Design review of a nanobody against Shewanella FliT

The target was FliT, the flagellar biosynthesis chaperone for FliD, from an unclassified Shewanella. The site was a mostly helical surface with an intervening loop, combining leucine and tryptophan side chains with glutamines and acidic residues.

Target sequence: MTSQQSALAQVNQDVAATLAALANTPSEDVNSDDLVSKLQELSLQRQNILDVLLADETLTDVSFWQEQWQLTQTFSQGAIEARDHRQSLLHAGRQTTRHINMYQSIDDNR

Starting nanobody sequence: QVQLQESGGGSVQPGGSLTLSCAASGYTSGILISGWFRQAPGKENEGVAAIFISTGPATYADSVKGRFTISRDNAKDTVYLRMNSLKPEDTAIYYCASMVRDRRSGELLAYWGQGTQVTVSS

The predicted pose of the binder on its target:
């Protein structure tokens, strides 16, 4: 296992742990904001490692790429679910502001 | 956004051959690596073969080396799995998958097809 593959394995574990913690943390909790920031940082780290491996066309066995395909889908779905749950709670309290911003964006694009 | 459509599955006798196709549509210029995976009854999903789309290097599971060949036709946005010398243990649902760089966000995304059944029985 290369140093990039070892770093990827650690980041994958950290992303999974952060998503699990987000699933168990109410969105109004200050720790929820810290966990979202951590997830964003880890996701960028993960993408950078995968970019190196993809550009180098690393010819590891197919099971390595299978794992990364599966984890990429799992992590993307987990992040979407965490964002949607948080957005739903914030949306109930901030609906008017979002509608105003949507209309302003459409006018500006004319 | 990428859609993947598998075809070519079916039933064959041991020793027979099949060729699976995976046609990609949508933002296909962002596809970096594509592959085939399979799931047999009662078993975990297993990687079969993968190919780097731009340059063509390919890797295979040990269980299929020498029998299966992955290839691509970039003009048709299609990846193939030519399966020869089929064995009963090759019986599975075969899935096409791709990893794609999203044009707008630069994010790496994974896409999967619906699967096609391959049955090898005596």
């Amino acid at each position: 296992m290369t140093s990039q593959q070892s770093a990827l394995a650690q980041v994958n574990q950290d992303v999974a742990a952060t998503l699990a913690a987000l699933a168990n943390t109410p969105s109004e909790d200050v720790n929820s904001d810290d966990l979202v920031s951590k997830l964003q940082e880890l996701s960028l780290q993960r993408q950078n490692i995968l970019d190196v491996l993809l550009a180098d066309e690393t010819l590891t066995d197919v099971s390595f790429w299978q794992e990364q395909w599966q984890l990429t889908q799992t992590f993307s779905q987990g992040a979407i679910e965490a964002r949607d749950h948080r957005q739903s709670l914030l949306h109930a309290g901030r609906q008017t502001t979002r509608h105003i911003n949507m209309y302003q964006s459409i006018d500006d694009n004319r | 956004q990428v859609q993947l459509q598998e075809s070519g599955g079916g039933s064959v006798q041991p020793g027979g051959s099949l060729t699976l196709s995976c046609a990609a549509s949508g933002y296909t210029s962002g596809i970096l690596i594509s592959g085939w995976f399979r799931q047999a009854p009662g078993k975990e999903n297993e990687g079969v073969a993968a190919i780097f789309i731009s340059t063509g290097p390919a890797t295979y599971a040990d269980s299929v080396k020498g029998r299966f060949t992955i290839s691509r036709d970039n003009a048709k946005d299609t990846v193939y799995l030519r399966m020869n010398s089929l064995k009963p243990e090759d019986t599975a649902i075969y899935y096409c998958a791709s990893m794609v760089r999203d044009r707008r966000s630069g994010e790496l995304l994974a896409y999967w097809g619906q699967g096609t059944q391959v049955t090898v029985s005596s």

Nothing was measured: the structures were computed, and every binding outcome was inferred from them. Numbering is sequential along each chain, without an antibody scheme.

In the starting model, the binder's CDR1 lay against target Leu54, Trp65 and Trp69, while CDR2 met the loop around target Glu57. CDR3 reached from target Gln47 to Thr72, and the framework touched target Gln66 and Trp69.

The first mutant was P57T+S105T. Binder Pro57 in CDR2 had rested against target Glu57, while Ser105 in CDR3 had no steady contact. The result was a better predicted binder. Thr57 added a hydrogen bond to target Glu57, which proline cannot donate, and Thr105 remained unengaged. That bond was a plausible source of the gain, although neither mutation was tested alone. This mutant became the parent sequence.

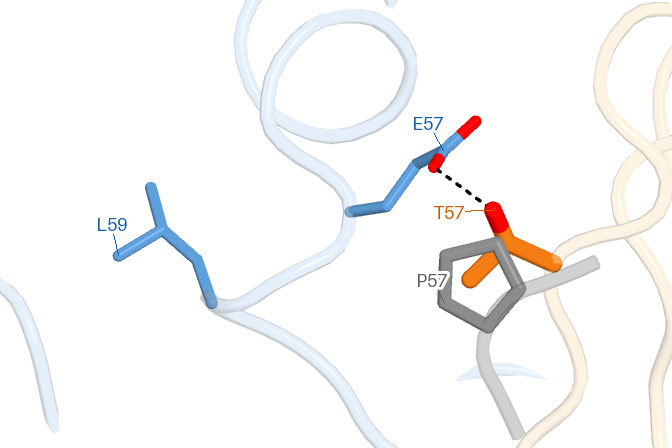
P57T beside target Glu57 and Leu59, with the old side chain gray, the new one orange and target residues blue. Here and below, any dashes link polar atoms that lie close in one sampled model; the text goes by what most predictions agree on, which may be fewer bonds.

In F52T+E107V+L108S, the binder's Phe52 in CDR2 had touched target Leu54 and Glu57. In CDR3, Glu107 had grazed target Gln47, and Leu108 had lain against target Leu50 and Leu54. Predicted binding moved upward. In a shifted pose, Thr52 kept target Leu54, Val107 met target Ser43 and Leu44, and Ser108 hydrogen-bonded to target Gln47 through both backbone and side chain. Matching valine with leucine and serine with glutamine may have outweighed the loss of CDR2's hydrogen bonds to target Glu57. All three mutations were carried into the parent sequence.

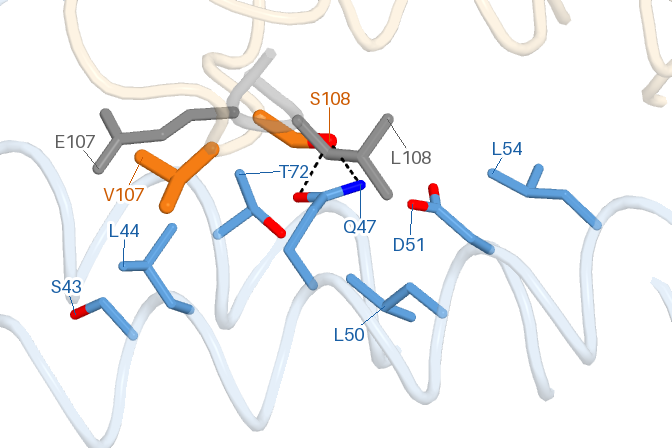
L108S and E107V with target residues including Ser43, Leu44, Gln47 and Leu50.

S34L+T59I+R101I changed all three CDRs. Binder Ser34 had brushed target Trp69, Thr59 had covered target Thr60, Asp61 and Val62, and Arg101 had formed a salt bridge with target Asp51. Predicted affinity worsened greatly. The pose moved, with Leu34 still marginal, Ile59 exchanging target Asp61 for Trp65, and Ile101 touching target Gln47. Losing the charge pair was a likely cost, though it was not isolated.

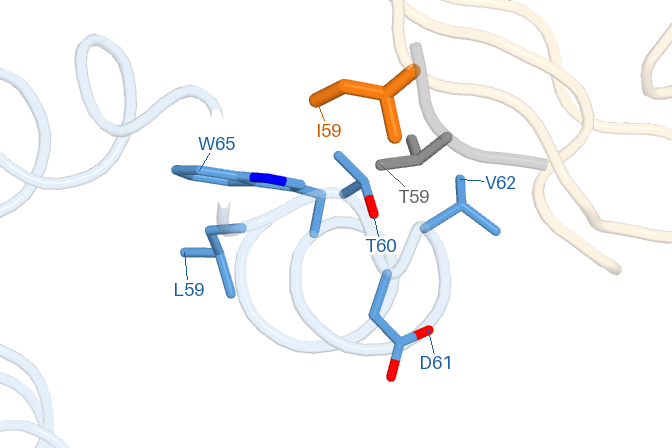
T59I with target Thr60, Asp61, Val62 and Trp65.

G35S+A50L enlarged two binder residues near target Trp69, which Gly35 had skimmed and Ala50 had contacted. Modelled binding was far worse than that of the parent sequence. Ser35 now met the tryptophan, Leu50 lay against target Val62 and Trp65 instead, and binder Ser98 lost its backbone hydrogen bond to target Trp69. The added bulk probably disturbed the fit around the indole ring.

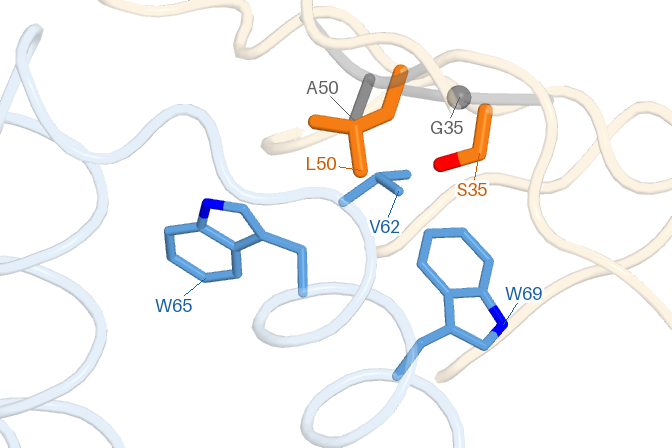
A50L and G35S with target Val62, Trp65 and Trp69.

T57P+V107E+S108L restored three starting residues. Binder Thr57 had touched target Glu57, Val107 had met target Ser43 and Leu44, and Ser108 had bonded to target Gln47. The binder's predicted hold loosened. Pro57 kept its contact, but Glu107 made only glancing ones, and Leu108 touched the glutamine without hydrogen bonds. This suggested that the CDR3 pair mattered, without separating its members.

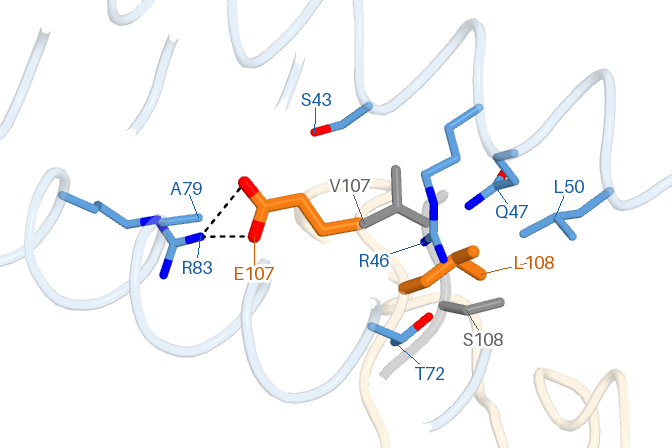
S108L and V107E with target residues including Ser43, Gln47, Ala79 and Arg83.

Before T57R+S98M+S108N, binder Thr57 had adjoined target Glu57, while Ser98 and Ser108 had hydrogen-bonded to target Trp69 and Gln47, respectively. The prediction was a far worse binder. Arg57 bonded to the backbone of target Asp56, Glu57 and Leu59, and Met98 retained its backbone bond. Asn108 kept only a side-chain bond to target Gln47. The lost backbone bond or methionine's bulk may have been responsible, and the added loop bonds evidently did not compensate.

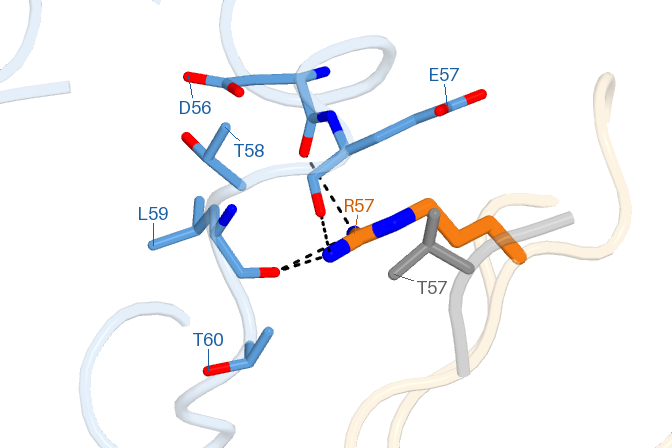
T57R beside target residues Asp56 through Thr60.

A58T+V107E replaced binder Ala58, which had no lasting contact, and Val107, which had rested on target Ser43 and Leu44. Computed binding moved downward. Thr58 stayed unengaged, while Glu107 gained a hydrogen bond to target Ser43 but lost Leu44. Nonpolar contact seemed more valuable here than the new bond, although an indirect effect of Thr58 remained possible.

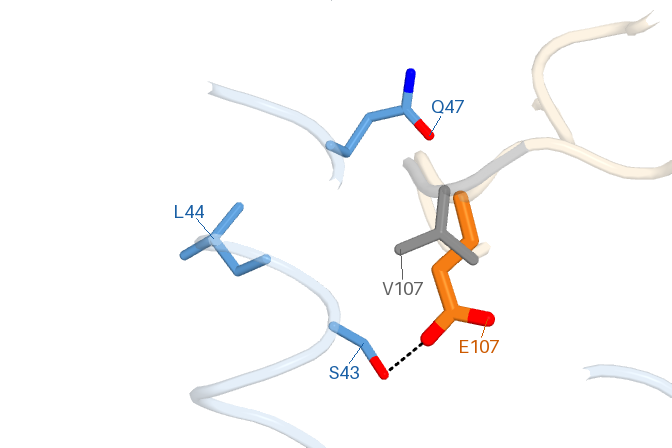
V107E with target Ser43, Leu44 and Gln47.

In I33L+A97F, binder Ile33 in CDR1 had spanned target Leu54, Trp65 and Trp69, and Ala97 at the base of CDR3 had also touched Trp69. Expected affinity fell sharply. Leu33 lost target Trp69, while Phe97 still touched it. Framework contacts also went, from Phe37 to target Gln66 and from Trp112 to target Gln73. Both replacements were hydrophobic, so altered branching or excess volume was the likely problem.

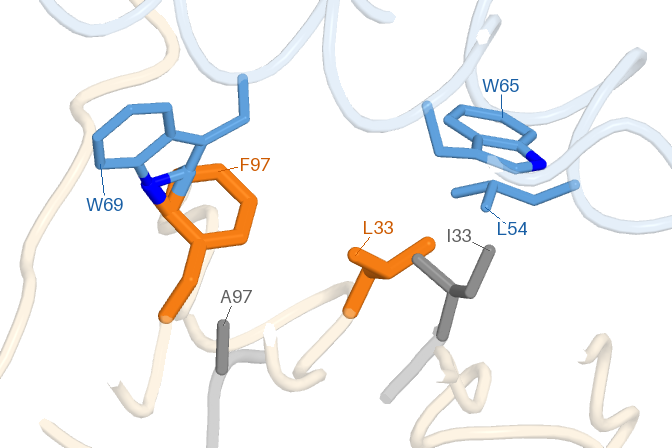
I33L and A97F with target Leu54, Trp65 and Trp69.

I33M+T52I+V107N changed the same CDR1 isoleucine, along with binder Thr52, which had touched target Leu54, and Val107, beside target Ser43 and Leu44. Predicted binding was worse than that of the parent sequence. Met33 and Ile52 preserved their partners, but Asn107 lost target Leu44, and binder Met99 lost target Trp65 and Thr72. This again fitted a nonpolar preference at binder position 107, though the other mutations could have contributed.

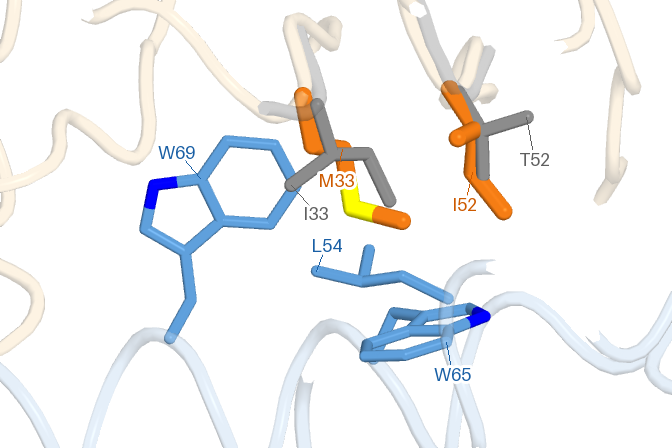
I33M and T52I with target Leu54, Trp65 and Trp69.

T59P+R104F altered binder Thr59, against target Thr60, Asp61 and Val62, and Arg104, a CDR3 residue without a steady partner. The modelled hold was essentially unchanged. Pro59 kept the same contacts and Phe104 found none, suggesting that the threonine hydroxyl was dispensable. The parent sequence was retained.

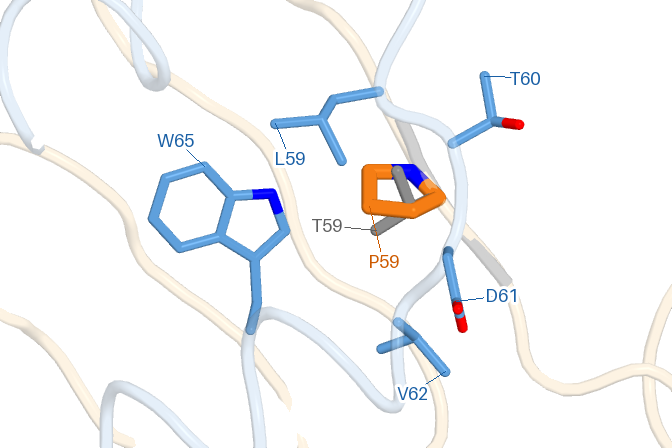
T59P with target Thr60, Asp61, Val62 and Trp65.

A97L+S98G+T105L lay wholly in CDR3. Ala97 had touched target Trp69, Ser98 had bonded to it through the backbone, and Thr105 had grazed target Leu44. This gave a worse predicted binder. Leu97 kept its contact and Leu105 stayed peripheral, but Gly98 lost the hydrogen bond. Glycine's flexibility or the larger neighboring leucine may have displaced the backbone.

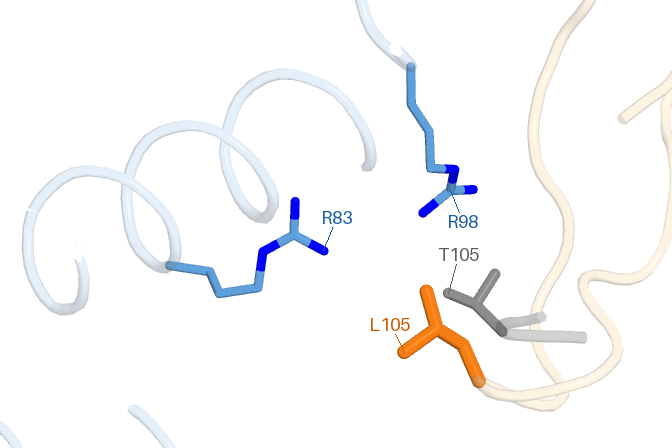
T105L with target Arg83 and Arg98.

I33G+T59I+R101P replaced binder Ile33, which had touched target Leu54 and both tryptophans, Thr59, beside target Thr60 through Val62, and Arg101, the partner of target Asp51. Predicted binding went steeply downward. No reliable pose emerged, so contacts could not explain the result. Removing a hydrophobic side chain and a salt bridge together was a plausible cause.

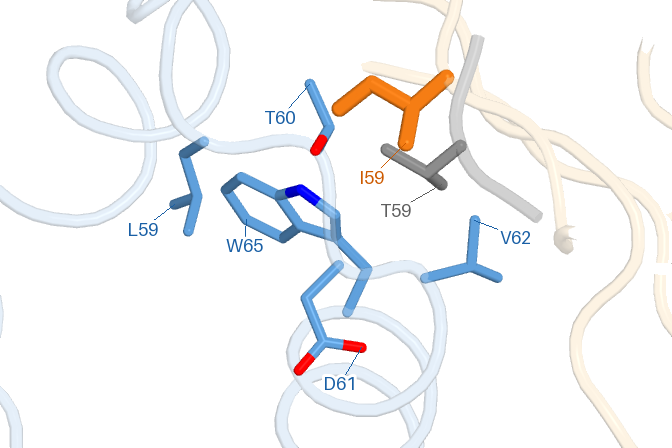
T59I with target residues Leu59 through Val62 and Trp65.

In T57Y+L109H, binder Thr57 had contacted target Glu57, and Leu109 in CDR3 had only brushed target Thr72 and Ser76. Computed affinity was roughly maintained. Tyr57 bonded to the backbone of target Glu57 and Leu59. His109 bonded to target Ser76 and the Met102 backbone, and touched target Tyr103 and Ile106. The additions may have been offset by binder Asp62 approaching the like-charged target Asp61. Neither mutation was kept.

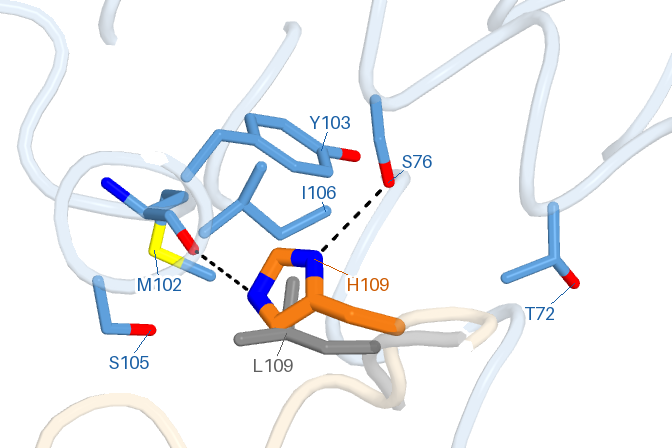
L109H with target residues including Ser76, Met102, Tyr103 and Ile106.

A50L+A110H replaced two binder alanines, Ala50 against target Trp69 and Ala110 against target Gln73. Binding was predicted to be far worse than that of the parent sequence. Leu50 met target Trp65 and Trp69, and His110 met target Trp69, Thr72 and Gln73. However, the pose shifted and CDR2 lost contacts with target Glu57 and Thr60. The larger side chains may have levered the binder away from that loop.

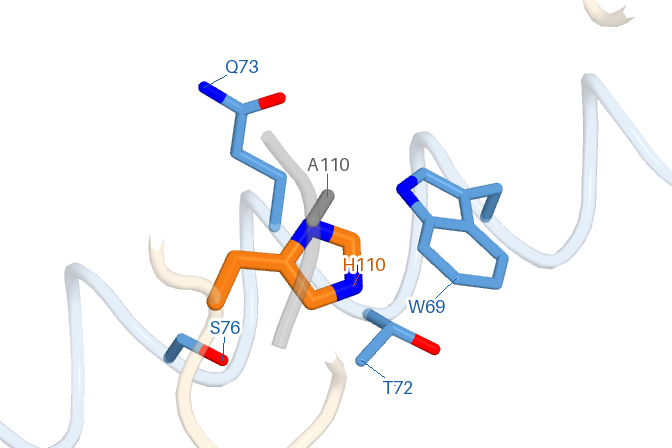
A110H with target Trp69, Thr72, Gln73 and Ser76.

Before T55Y+T105Q, binder Thr55 in CDR2 had rested on target Glu57, and Thr105 had skimmed target Leu44. The predicted hold stayed about the same. Tyr55 reached target Leu54 and Ala55 instead, apparently an even exchange, while Gln105 remained marginal. The parent sequence stood.

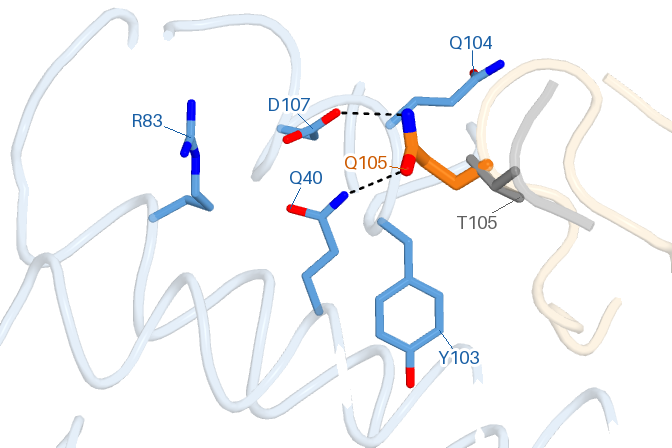
T105Q with target Gln40, Arg83, Tyr103, Gln104 and Asp107.

T59A+Y111I changed binder Thr59, on target Thr60, Asp61 and Val62, and Tyr111, which had no persistent contact. There was little change in predicted binding. Ala59 preserved those contacts and Ile111 made none, so a small side chain seemed sufficient at position 59. These mutations were not carried forward.

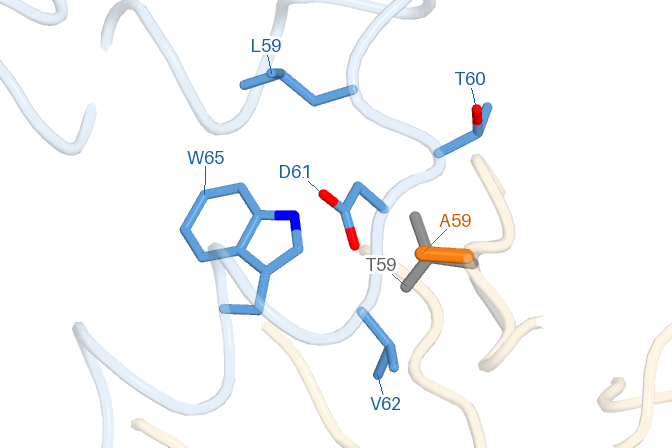
T59A with target Thr60, Asp61, Val62 and Trp65.

The best design was the second mutant, carrying F52T+P57T+S105T+E107V+L108S. It was predicted to bind far better than the starting nanobody, with a confidently modelled interface.

Final sequence: QVQLQESGGGSVQPGGSLTLSCAASGYTSGILISGWFRQAPGKENEGVAAITISTGTATYADSVKGRFTISRDNAKDTVYLRMNSLKPEDTAIYYCASMVRDRRTGVSLAYWGQGTQVTVSS

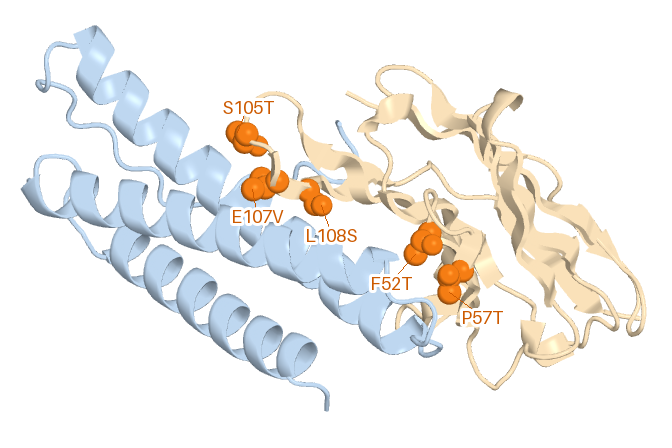
The whole final complex, with the target pale blue, the binder pale orange and side chains that differ from the start as orange spheres.

The predictions favored a close fit around target Leu54, Trp65 and Trp69. Binder Ile33 and Met99 supplied hydrophobic contact, Gly35, Ala50, Ala97 and Ala110 stayed small, and the Ser98 backbone bonded to target Trp69. In the framework, Phe37, Asn45 and Gly47 engaged target Gln66, and Trp112 bonded to target Gln73. Along CDR3, the favored arrangement paired positively charged Arg101 with target Asp51, nonpolar Val107 with target Leu44, and small, polar Ser108 with target Gln47.

Binder positions 55, 57, 59, 104, 105, 109 and 111 each tolerated some substitution, but further hydrogen bonds to the target loop brought no predicted gain over the best design. Because mutations always came in groups, individual preferences remained inferences. On that basis, the predictions favored avoiding added bulk around target Trp69, replacement of binder Ile33 or Arg101, polar residues at binder position 107, and loss of the backbone hydrogen bonds from binder positions 98 and 108.